# Antibody Fv design against a ribosomal L7Ae/L30e/S12e/Gadd45 family protein

Target, from Candidatus Woesearchaeota archaeon: MEKLKQDLLESSEKLVFGTERNLKLLKDDRIKRIYITSNCIDTIKEEIKRYALHNGKTEIVELNATNSETGLICKKPFSISVIGLIK

Starting Fv, numbered sequentially along each chain: VH: QVQLVQSGAEVKKPGASVKVSCRASGYTFTNYVLSWVRQAPGQGLEWMGWITPSGGYTDYSQKLQGRVTMTTDTSTNTVYMELRTLQSDDTAVYYCARLVESVDEYDLEYTESVWGQGTTVTVSS VL: DVVMTQSPLSLPVTLGQPASISCRSSQSLVDSQGNTFLNWFQQGPGQSPRRLIYKVSNRASGVPDRFSGSGSGTDFTLKISRVEAEDVGVYYCMQMTKFPQTFGGGTKVEIK

Structure prediction before any mutation:
């Protein structure tokens, strides 16, 4: 959570919110760090982990926060299961 | 049948506090942020703040910071809003509302906004 | 905070005629991902608000097709193609793109 808050303060323009957008970017090895919420769907978690391992340098951060908590922390009007920091 | 049911009307004197409850039913309570919005007589809608149901994360409008506290009770699917140091211009109808958007199909599908029936709080000397 | 300005404040209409309500924001409502979270709400007399339009132009479930939304950036419009008696009430625009969420001042629609 502290890493996400730091990225929100310092690199907000590089943050991408939402599962679909992040999966596309992750498949292209365009993600430096990816955040996964505690209630992210298990199949999506596993897909993210597979691509991150294949890419070799993508940092995975598993949050204790839920999608609704993460949405509020990011000040967004929607729940967020996945957040990416682009390279 | 998604519902938000609020506690009954309150009459208060200046300087007192009020605590309004909002009980959710018909959906997974922990998946959605709940907001509080108030409306003074003859006036528009004013956003007061929002709260996560499970974690107690909150943000309040800057105007109300320091006077408002929102809490949850997940065992009863209930959110509470307490407003302290009441003044006459706090007279309003207070609504709880689920006001969410959807970004993609993997993060909670779009759902309709849901509003409680409102709780009239009257502050008079 | 983003200031939302509605016009007109009062809109007397004749049954069966069109109505148009304007909403202008003090800042662009397009986020970094291209989303515009501009909503329209209707509040009938003595009732809780209900959402008519989300994301500028999408009708919420159960909202008649005589309601339509349009606009971009800072300028938004709600149109009612043929006003019916049940459409009386106050209409609010609301932006959710930028924290904190803010409402317009409202437009009272009434039958003249």
């Amino acid at each position: 959570m502290e890493k996400l808050k730091q990225d929100l303060l310092e690199s907000s323009e590089k943050l991408v919110f939402g599962t679909e957008r992040n999966l596309k970017l992750l498949k292209d090895d365009r993600i430096k760090r990816i955040y996964i919420t505690s209630n992210c769907i298990d199949t999506i978690k596993e897909e993210i982990k597979r691509y991150a391992l294949h890419n070799g340098k993508t940092e995975i951060v598993e949050l204790n926060a839920t999608n609704s908590e993460t949405g509020l922390i990011c000040k967004k009007p929607f729940s967020i299961s996945v957040i990416g920091l682009i390279k | 049948q998604v519902q938000l049911v609020q506690s009954g009307a309150e009459v208060k004197k200046p300087g007192a506090s009020v605590k309004v409850s909002c009980r959710a039913s018909g959906y997974t309570f922990t998946n959605y942020v709940l907001s509080w919005v108030r409306q003074a007589p003859g006036q528009g809608l004013e956003w007061m703040g929002w709260i996560t149901p499970s974690g107690g994360y909150t943000d309040y409008s800057q105007k109300l910071q320091g006077r408002v506290t929102m809490t949850t009770d997940t065992s009863t699917n209930t959110v509470y809003m307490e407003l302290r140091t009441l003044q006459s211009d706090d007279t309003a109808v207070y609504y709880c509302a689920r006001l969410v958007e959807s970004v993609d199909e993997y993060d909670l599908e779009y759902t309709e906004s849901v509003w409680g029936q409102g709780t009239t709080v009257t502050v008079s000397s | 905070d983003v200031v939302m300005t509605q016009s007109p404040l009062s809109l007397p209409v004749t049954l069966g005629q069109p109505a148009s309500i304007s909403c202008r924001s003090s800042q662009s409502l397009v986020d970094s991902q291209g989303n515009t979270f501009l909503n329209w709400f209707q509040q009938g007399p003595g009732q809780s608000p209900r959402r008519l339009i989300y994301k500028v132009s999408n009708r919420a479930s159960g909202v008649p097709d005589r309601f339509s939304g349009s606009g971009s950036g800072t300028d938004f419009t709600l149109k009612i193609s043929r006003v019916e008696a049940e459409d009386v009430g106050v209409y609010y625009c609301m932006q959710m793109t930028k924290f904190p969420q803010t409402f317009g001042g409202g437009t009272k629609v009434e039958i003249k």

All structures and binding outcomes here are predictions from modeled interfaces, not measurements.

## Step 1: VH Y32L/T52N/Y57D/D104N

With VH Y32L/T52N/Y57D/D104N, the binder's predicted hold loosens sharply, and the starting design remains the current lead. In that design, VH Thr52 and Tyr57 lie against target Glu69, VH Asp104 hydrogen-bonds to the backbone of target Thr19 and Glu20, and VH Tyr32 grazes target Ser68. The variant cannot be placed reliably, but Asp57 may be repelled by Glu69.

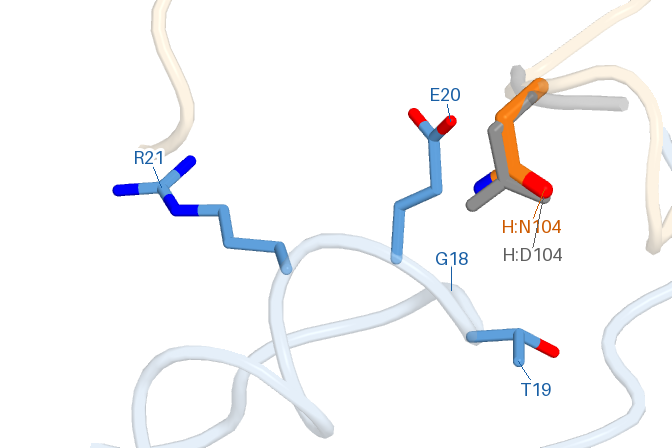
VH D104N near target Thr19 and Glu20, with the old side chain gray, the new one orange and target residues blue. Here and below, any dashes link polar atoms that lie close in one sampled model; a bond that most other predictions lack is treated as absent in the text.

## Step 2: VL F37R/F99W

For VL F37R/F99W, the model expects binding to fall steeply. In the current lead, VL Phe37 meets target Phe78 and VL Phe99 rests against target Lys75. No dependable complex emerges, possibly because a charged arginine is a poor partner for Phe78.

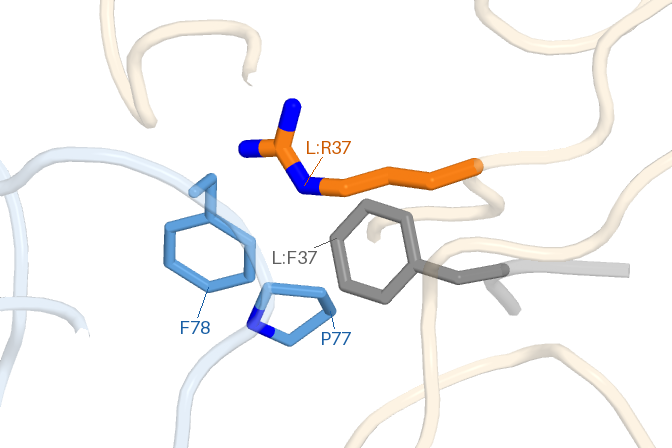
VL F37R near target Pro77 and Phe78.

## Step 3: VH T52D/S54D

The VH T52D/S54D variant's predicted grip is far looser than before. VH Thr52 contacts target Glu69 and Leu72, and VH Ser54 hydrogen-bonds to Glu69. The new arrangement is uncertain, but aspartates beside this glutamate would plausibly replace favorable contacts with repulsion.

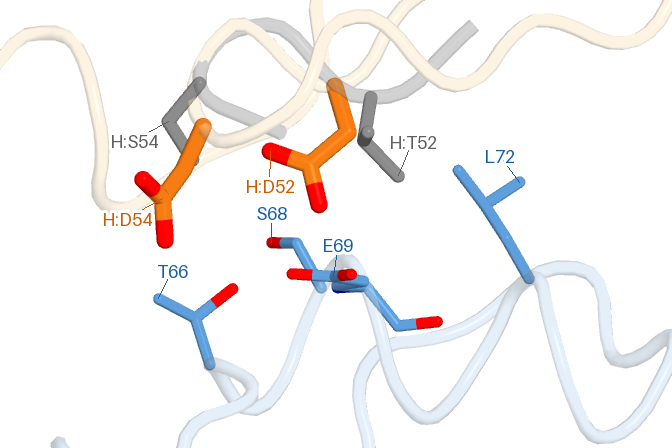
VH T52D/S54D near target Glu69 and Leu72.

## Step 4: VH Y106L/D107S and VL F37V/F99D

If the binder takes on VH Y106L/D107S and VL F37V/F99D, its engagement will likely be severely impaired. The changes remove the aromatic rings facing target Thr19 and Ile44 (VH Tyr106), Phe78 (VL Phe37) and Lys75 (VL Phe99). They also shorten VH Asp107, which hydrogen-bonds to target Ser81. The smaller side chains may leave gaps, though no trustworthy pose confirms this.

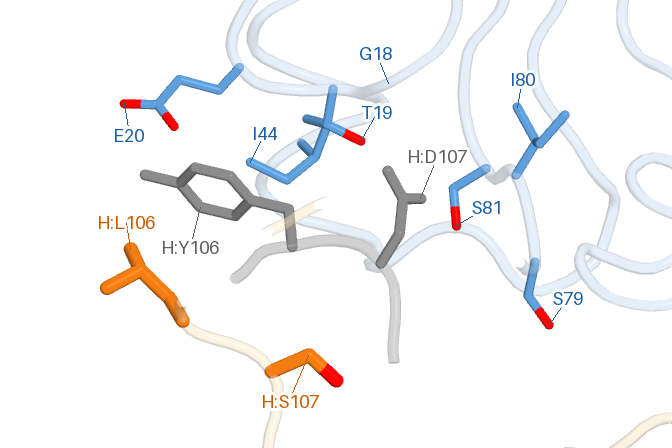
VH Y106L/D107S near target Thr19, Ile44 and Ser81, with the variant laid onto the earlier design's pose.

## Step 5: VH W50M/E101K and VL F37P/F99K

With VH W50M/E101K and VL F37P/F99K, the modeled hold loosens greatly. VH Trp50 covers target Leu72, Lys75, Lys76 and Pro77, while VH Glu101 skims Pro77 and Phe78. The variant's position is unresolved. Losing the broad indole and both VL rings probably strips packing from this loop, and the new lysines may repel those of the target.

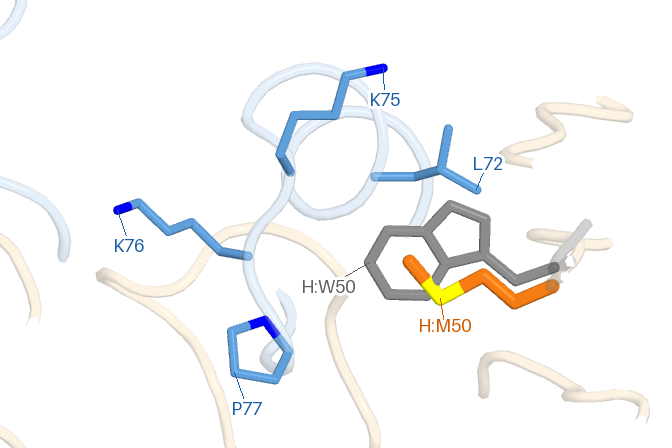
VH W50M near target Leu72 and Lys75 to Pro77, with the variant laid onto the earlier design's pose.

## Step 6: VH T52H/Y57R/V103Y/L108Y

For VH T52H/Y57R/V103Y/L108Y, the model expects binding to fall. VH His52 adds hydrogen bonds to target Ser68 and the Glu69 backbone, and VH Tyr103 reaches target Phe17 as well as Phe78. VH position 108 stays out of steady contact. VH Arg57 gives up the tyrosine's packing against target Glu69, touches Leu72 and approaches Lys5, whose like charge may offset the gains.

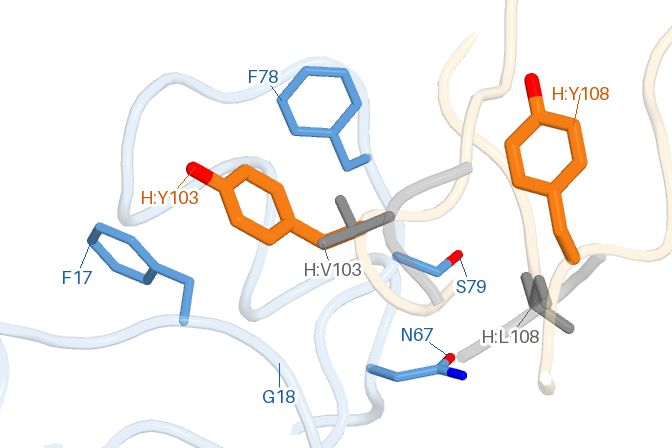
VH V103Y/L108Y with target Phe17 and Phe78.

## Step 7: VH L99A/Y106A

The VH L99A/Y106A variant's computed grip is looser than before, and its placement is unreliable. Alanine probably cannot span target Thr19 and Ile44 as VH Tyr106 does. VH Leu99 has no lasting target contact, though it could support the CDR-H3 loop.

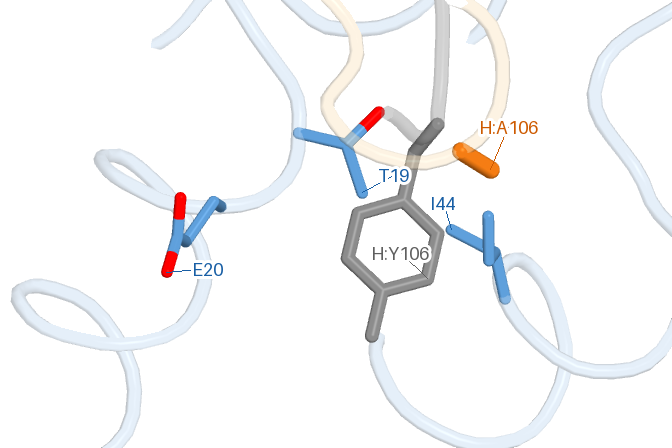
VH Y106A near target Thr19 and Ile44.

## Step 8: VH L99P/D104S

If the binder takes on VH L99P/D104S, its engagement will likely be impaired. Neither new residue holds a contact. Serine removes the like charge near target Glu20, but also loses VH Asp104's hydrogen bonds to the target backbone, which may matter more. Proline could separately distort CDR-H3.

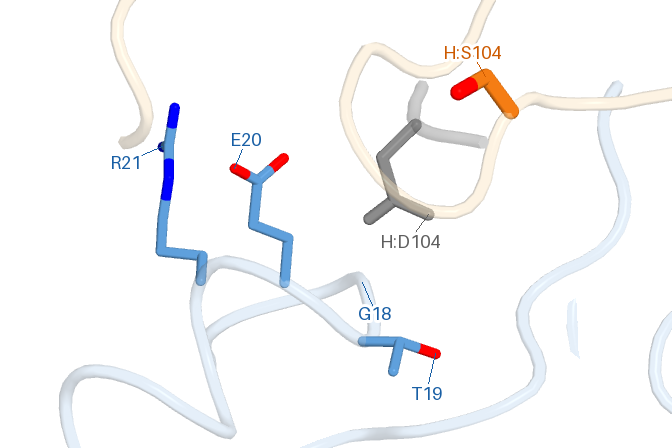
VH D104S near target Thr19 and Glu20.

## Step 9: VH N31D/Y32D/L108K and VL M96R

With VH N31D/Y32D/L108K and VL M96R, the predicted hold loosens. In the current lead, the VH Asn31 backbone bonds to target Ser79, VH Tyr32 brushes target Ser68, VH Leu108 has no steady partner, and VL Met96 lies against target Pro77. The model settles on no clear pose, but arginine may suit that nonpolar proline less than methionine does.

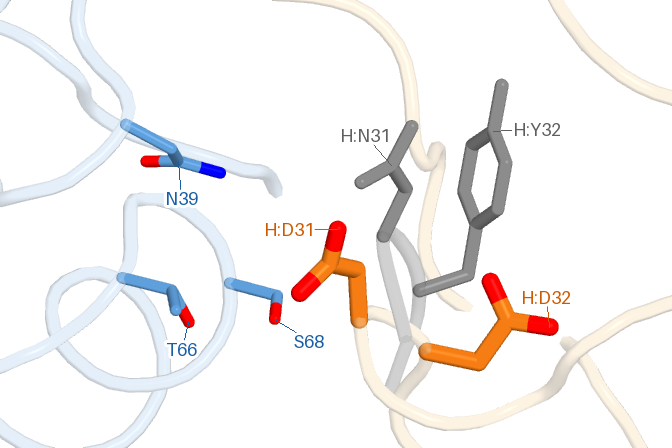
VH N31D/Y32D near target Asn39 and Ser68.

## Step 10: VH D59W/D104R

For VH D59W/D104R, the model expects binding to fall. VH Trp59 trades a salt bridge with target Lys75 for packing against Lys75 and Leu72 and a hydrogen bond to the Leu72 backbone. VH Arg104 leaves target Thr19 and Glu20 for Ile41 and Ser81. The new contacts apparently do not repay the lost polar ones.

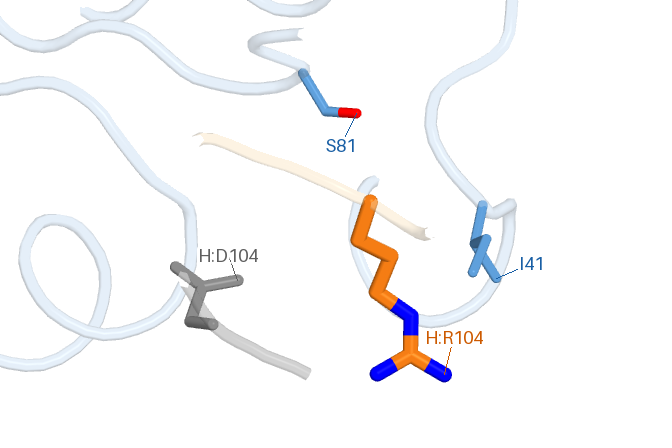
VH D104R near target Ile41 and Ser81, with the old binder laid onto the new pose.

## Step 11: VL Q33E/F99W

The VL Q33E/F99W variant's predicted grip is much looser than before, with no credible pose. VL Gln33 lies along target Phe17 and Arg21 and hydrogen-bonds to the Phe17 backbone. Glutamate has a similar shape but cannot donate a side-chain hydrogen bond, which may explain the drop. The effect of enlarging VL Phe99 beside target Lys75 is not isolated.

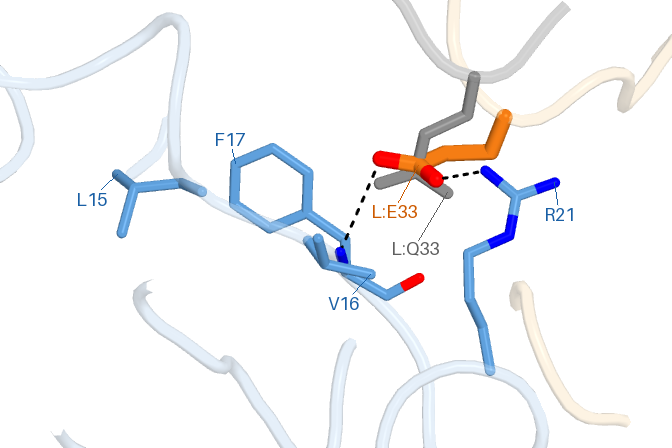
VL Q33E near target Phe17 and Arg21.

## Step 12: VH N31D and VL N35Y

If the binder takes on VH N31D and VL N35Y, its engagement will likely be greatly enhanced, and this variant becomes the current lead. VL Asn35 has no steady contact, whereas the longer Tyr35 lies against target Phe17 and Arg21 and hydrogen-bonds to the Phe17 backbone. VH Asp31 exchanges the backbone bond to target Ser79 for packing and a hydrogen bond with Asn39.

VH Ser102 and Tyr106 also gain contacts with target Ser79 and Ile41, respectively. These additions seem to outweigh a like-charge approach of VH Glu105 to target Glu20 and the lost packing of VH Tyr57 with target Ile73 and VL Gln33 with target Arg21. Neither change can be credited alone.

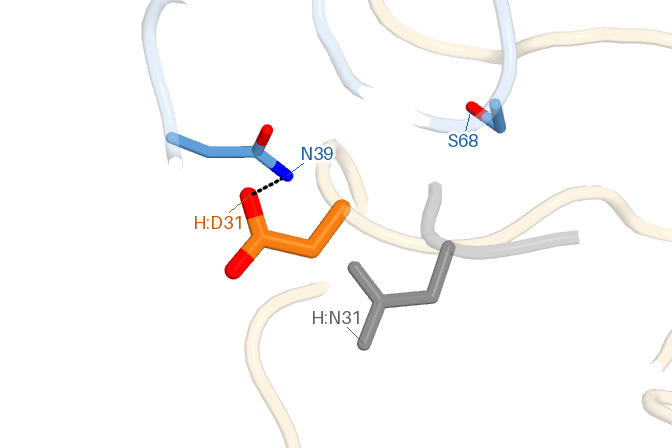
VH N31D near target Asn39 and Ser68.

## Step 13: VH V100W and VL K98M

With VH V100W and VL K98M, the modeled hold loosens relative to the current lead. VH Val100 packs against target Phe78, while Trp100 spreads over Ser68, Gly71, Leu72 and Pro77 to Ser79. VL Met98 loses a glancing contact with target Pro77. Although VH Asp59 regains its salt bridge to target Lys75, VH Asp31 leaves target Asn39 and VH Glu101 loses its backbone bond to target Ser79. The bulky indole may displace these neighbors.

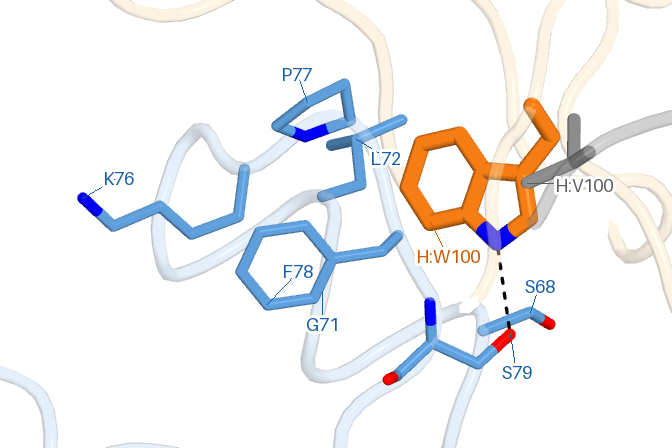
VH V100W among target Leu72, Pro77, Phe78 and Ser79.

## Step 14: VH Y32D/T52S/G55K and VL F99W

For VH Y32D/T52S/G55K and VL F99W, the model expects binding to rise, and these changes join those of step 12 in the current lead. VH Lys55 keeps glycine's backbone bond to target Glu69, adds a salt bridge to it and hydrogen-bonds to the target Asn64 backbone. VH Ser52 also bonds to Glu69, where threonine only packs, so complementing this acid plausibly helps.

VH Asp32 just grazes target Ser68, and VL Trp99 narrows the phenylalanine's contact with target Lys75 to Pro77 down to the proline. VH Asp107 gains hydrogen bonds to target Asn67 and Ser81, while VH Asp31 loses one to target Asn39. Y32D and F99W also appear in variants predicted to bind less well, so they may be merely tolerated.

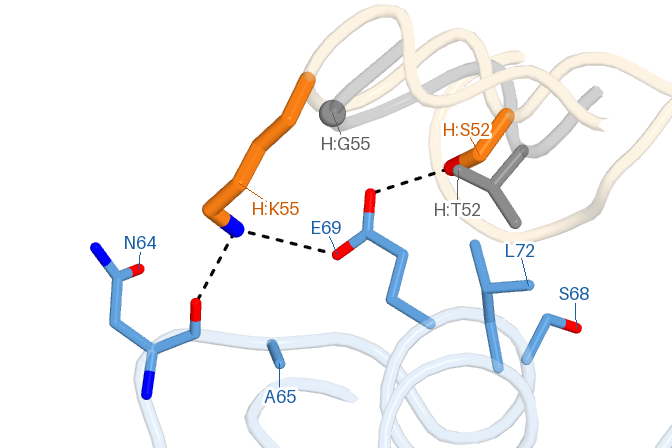
VH G55K/T52S near target Asn64 and Glu69.

## Step 15: VH D32S/S54D/V103K/Y106W

The VH D32S/S54D/V103K/Y106W variant's predicted grip is far looser than the current lead's, and the pose shifts. VH Ser32 still skims target Ser68. VH Asp54 replaces a hydrogen bond to target Glu69 with a like charge, and VH Ser52 loses its bond there too. VH Lys103 abandons target Phe78 and Ser79, while VH Trp106 keeps none of tyrosine's contacts with target Thr19, Ile41 and Ile44. Repulsion and lost CDR-H3 packing probably both contribute.

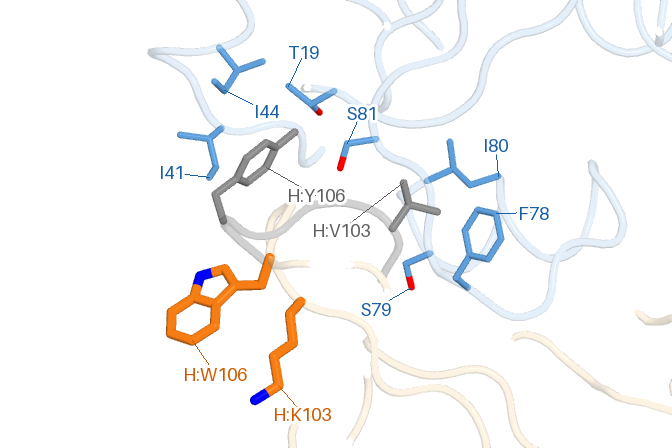
VH Y106W/V103K near target Thr19, Ile41, Ile44 and Phe78.

## Overall best design

The step 14 design carries VH N31D/Y32D/T52S/G55K and VL N35Y/F99W. It has a confidently modeled interface and is predicted to bind far better than the start.

Final sequence: VH: QVQLVQSGAEVKKPGASVKVSCRASGYTFTDDVLSWVRQAPGQGLEWMGWISPSKGYTDYSQKLQGRVTMTTDTSTNTVYMELRTLQSDDTAVYYCARLVESVDEYDLEYTESVWGQGTTVTVSS VL: DVVMTQSPLSLPVTLGQPASISCRSSQSLVDSQGYTFLNWFQQGPGQSPRRLIYKVSNRASGVPDRFSGSGSGTDFTLKISRVEAEDVGVYYCMQMTKWPQTFGGGTKVEIK

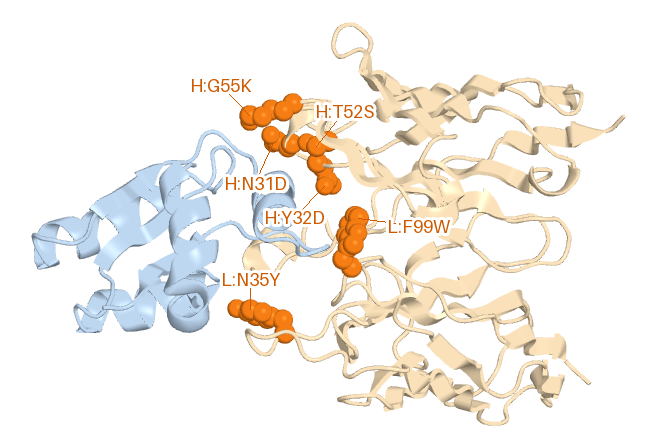
The final complex, with the target pale blue, the binder pale orange and side chains that differ from the start as orange spheres.

## What the target wants

These preferences are inferred from combined changes. Around target Glu69, the predictions favor hydroxyls at VH 52 and 54, lysine at VH 55 and tyrosine at VH 57. Target Leu72, Pro77 and Phe78 suit nonpolar partners: VH Trp50, compact valines at VH 100 and 103, and VL Phe37, Met96 and Trp99.

Near target Phe17 and Arg21, the models favor VL Gln33 and Tyr35, which both pack and hydrogen-bond to the target backbone. VH Asp104 and Tyr106 hold target Thr19, with the ring extending to Ile41 and Ile44. VH Asp107 bonds to target Asn67 and Ser81, and VH Asp31 meets target Asn39.

The predictions disfavor acids beside target Glu69, charges against target Pro77 and Phe78, and replacing VH Asp104 or Tyr106. They also caution against bulky side chains that add contacts at the expense of existing hydrogen bonds.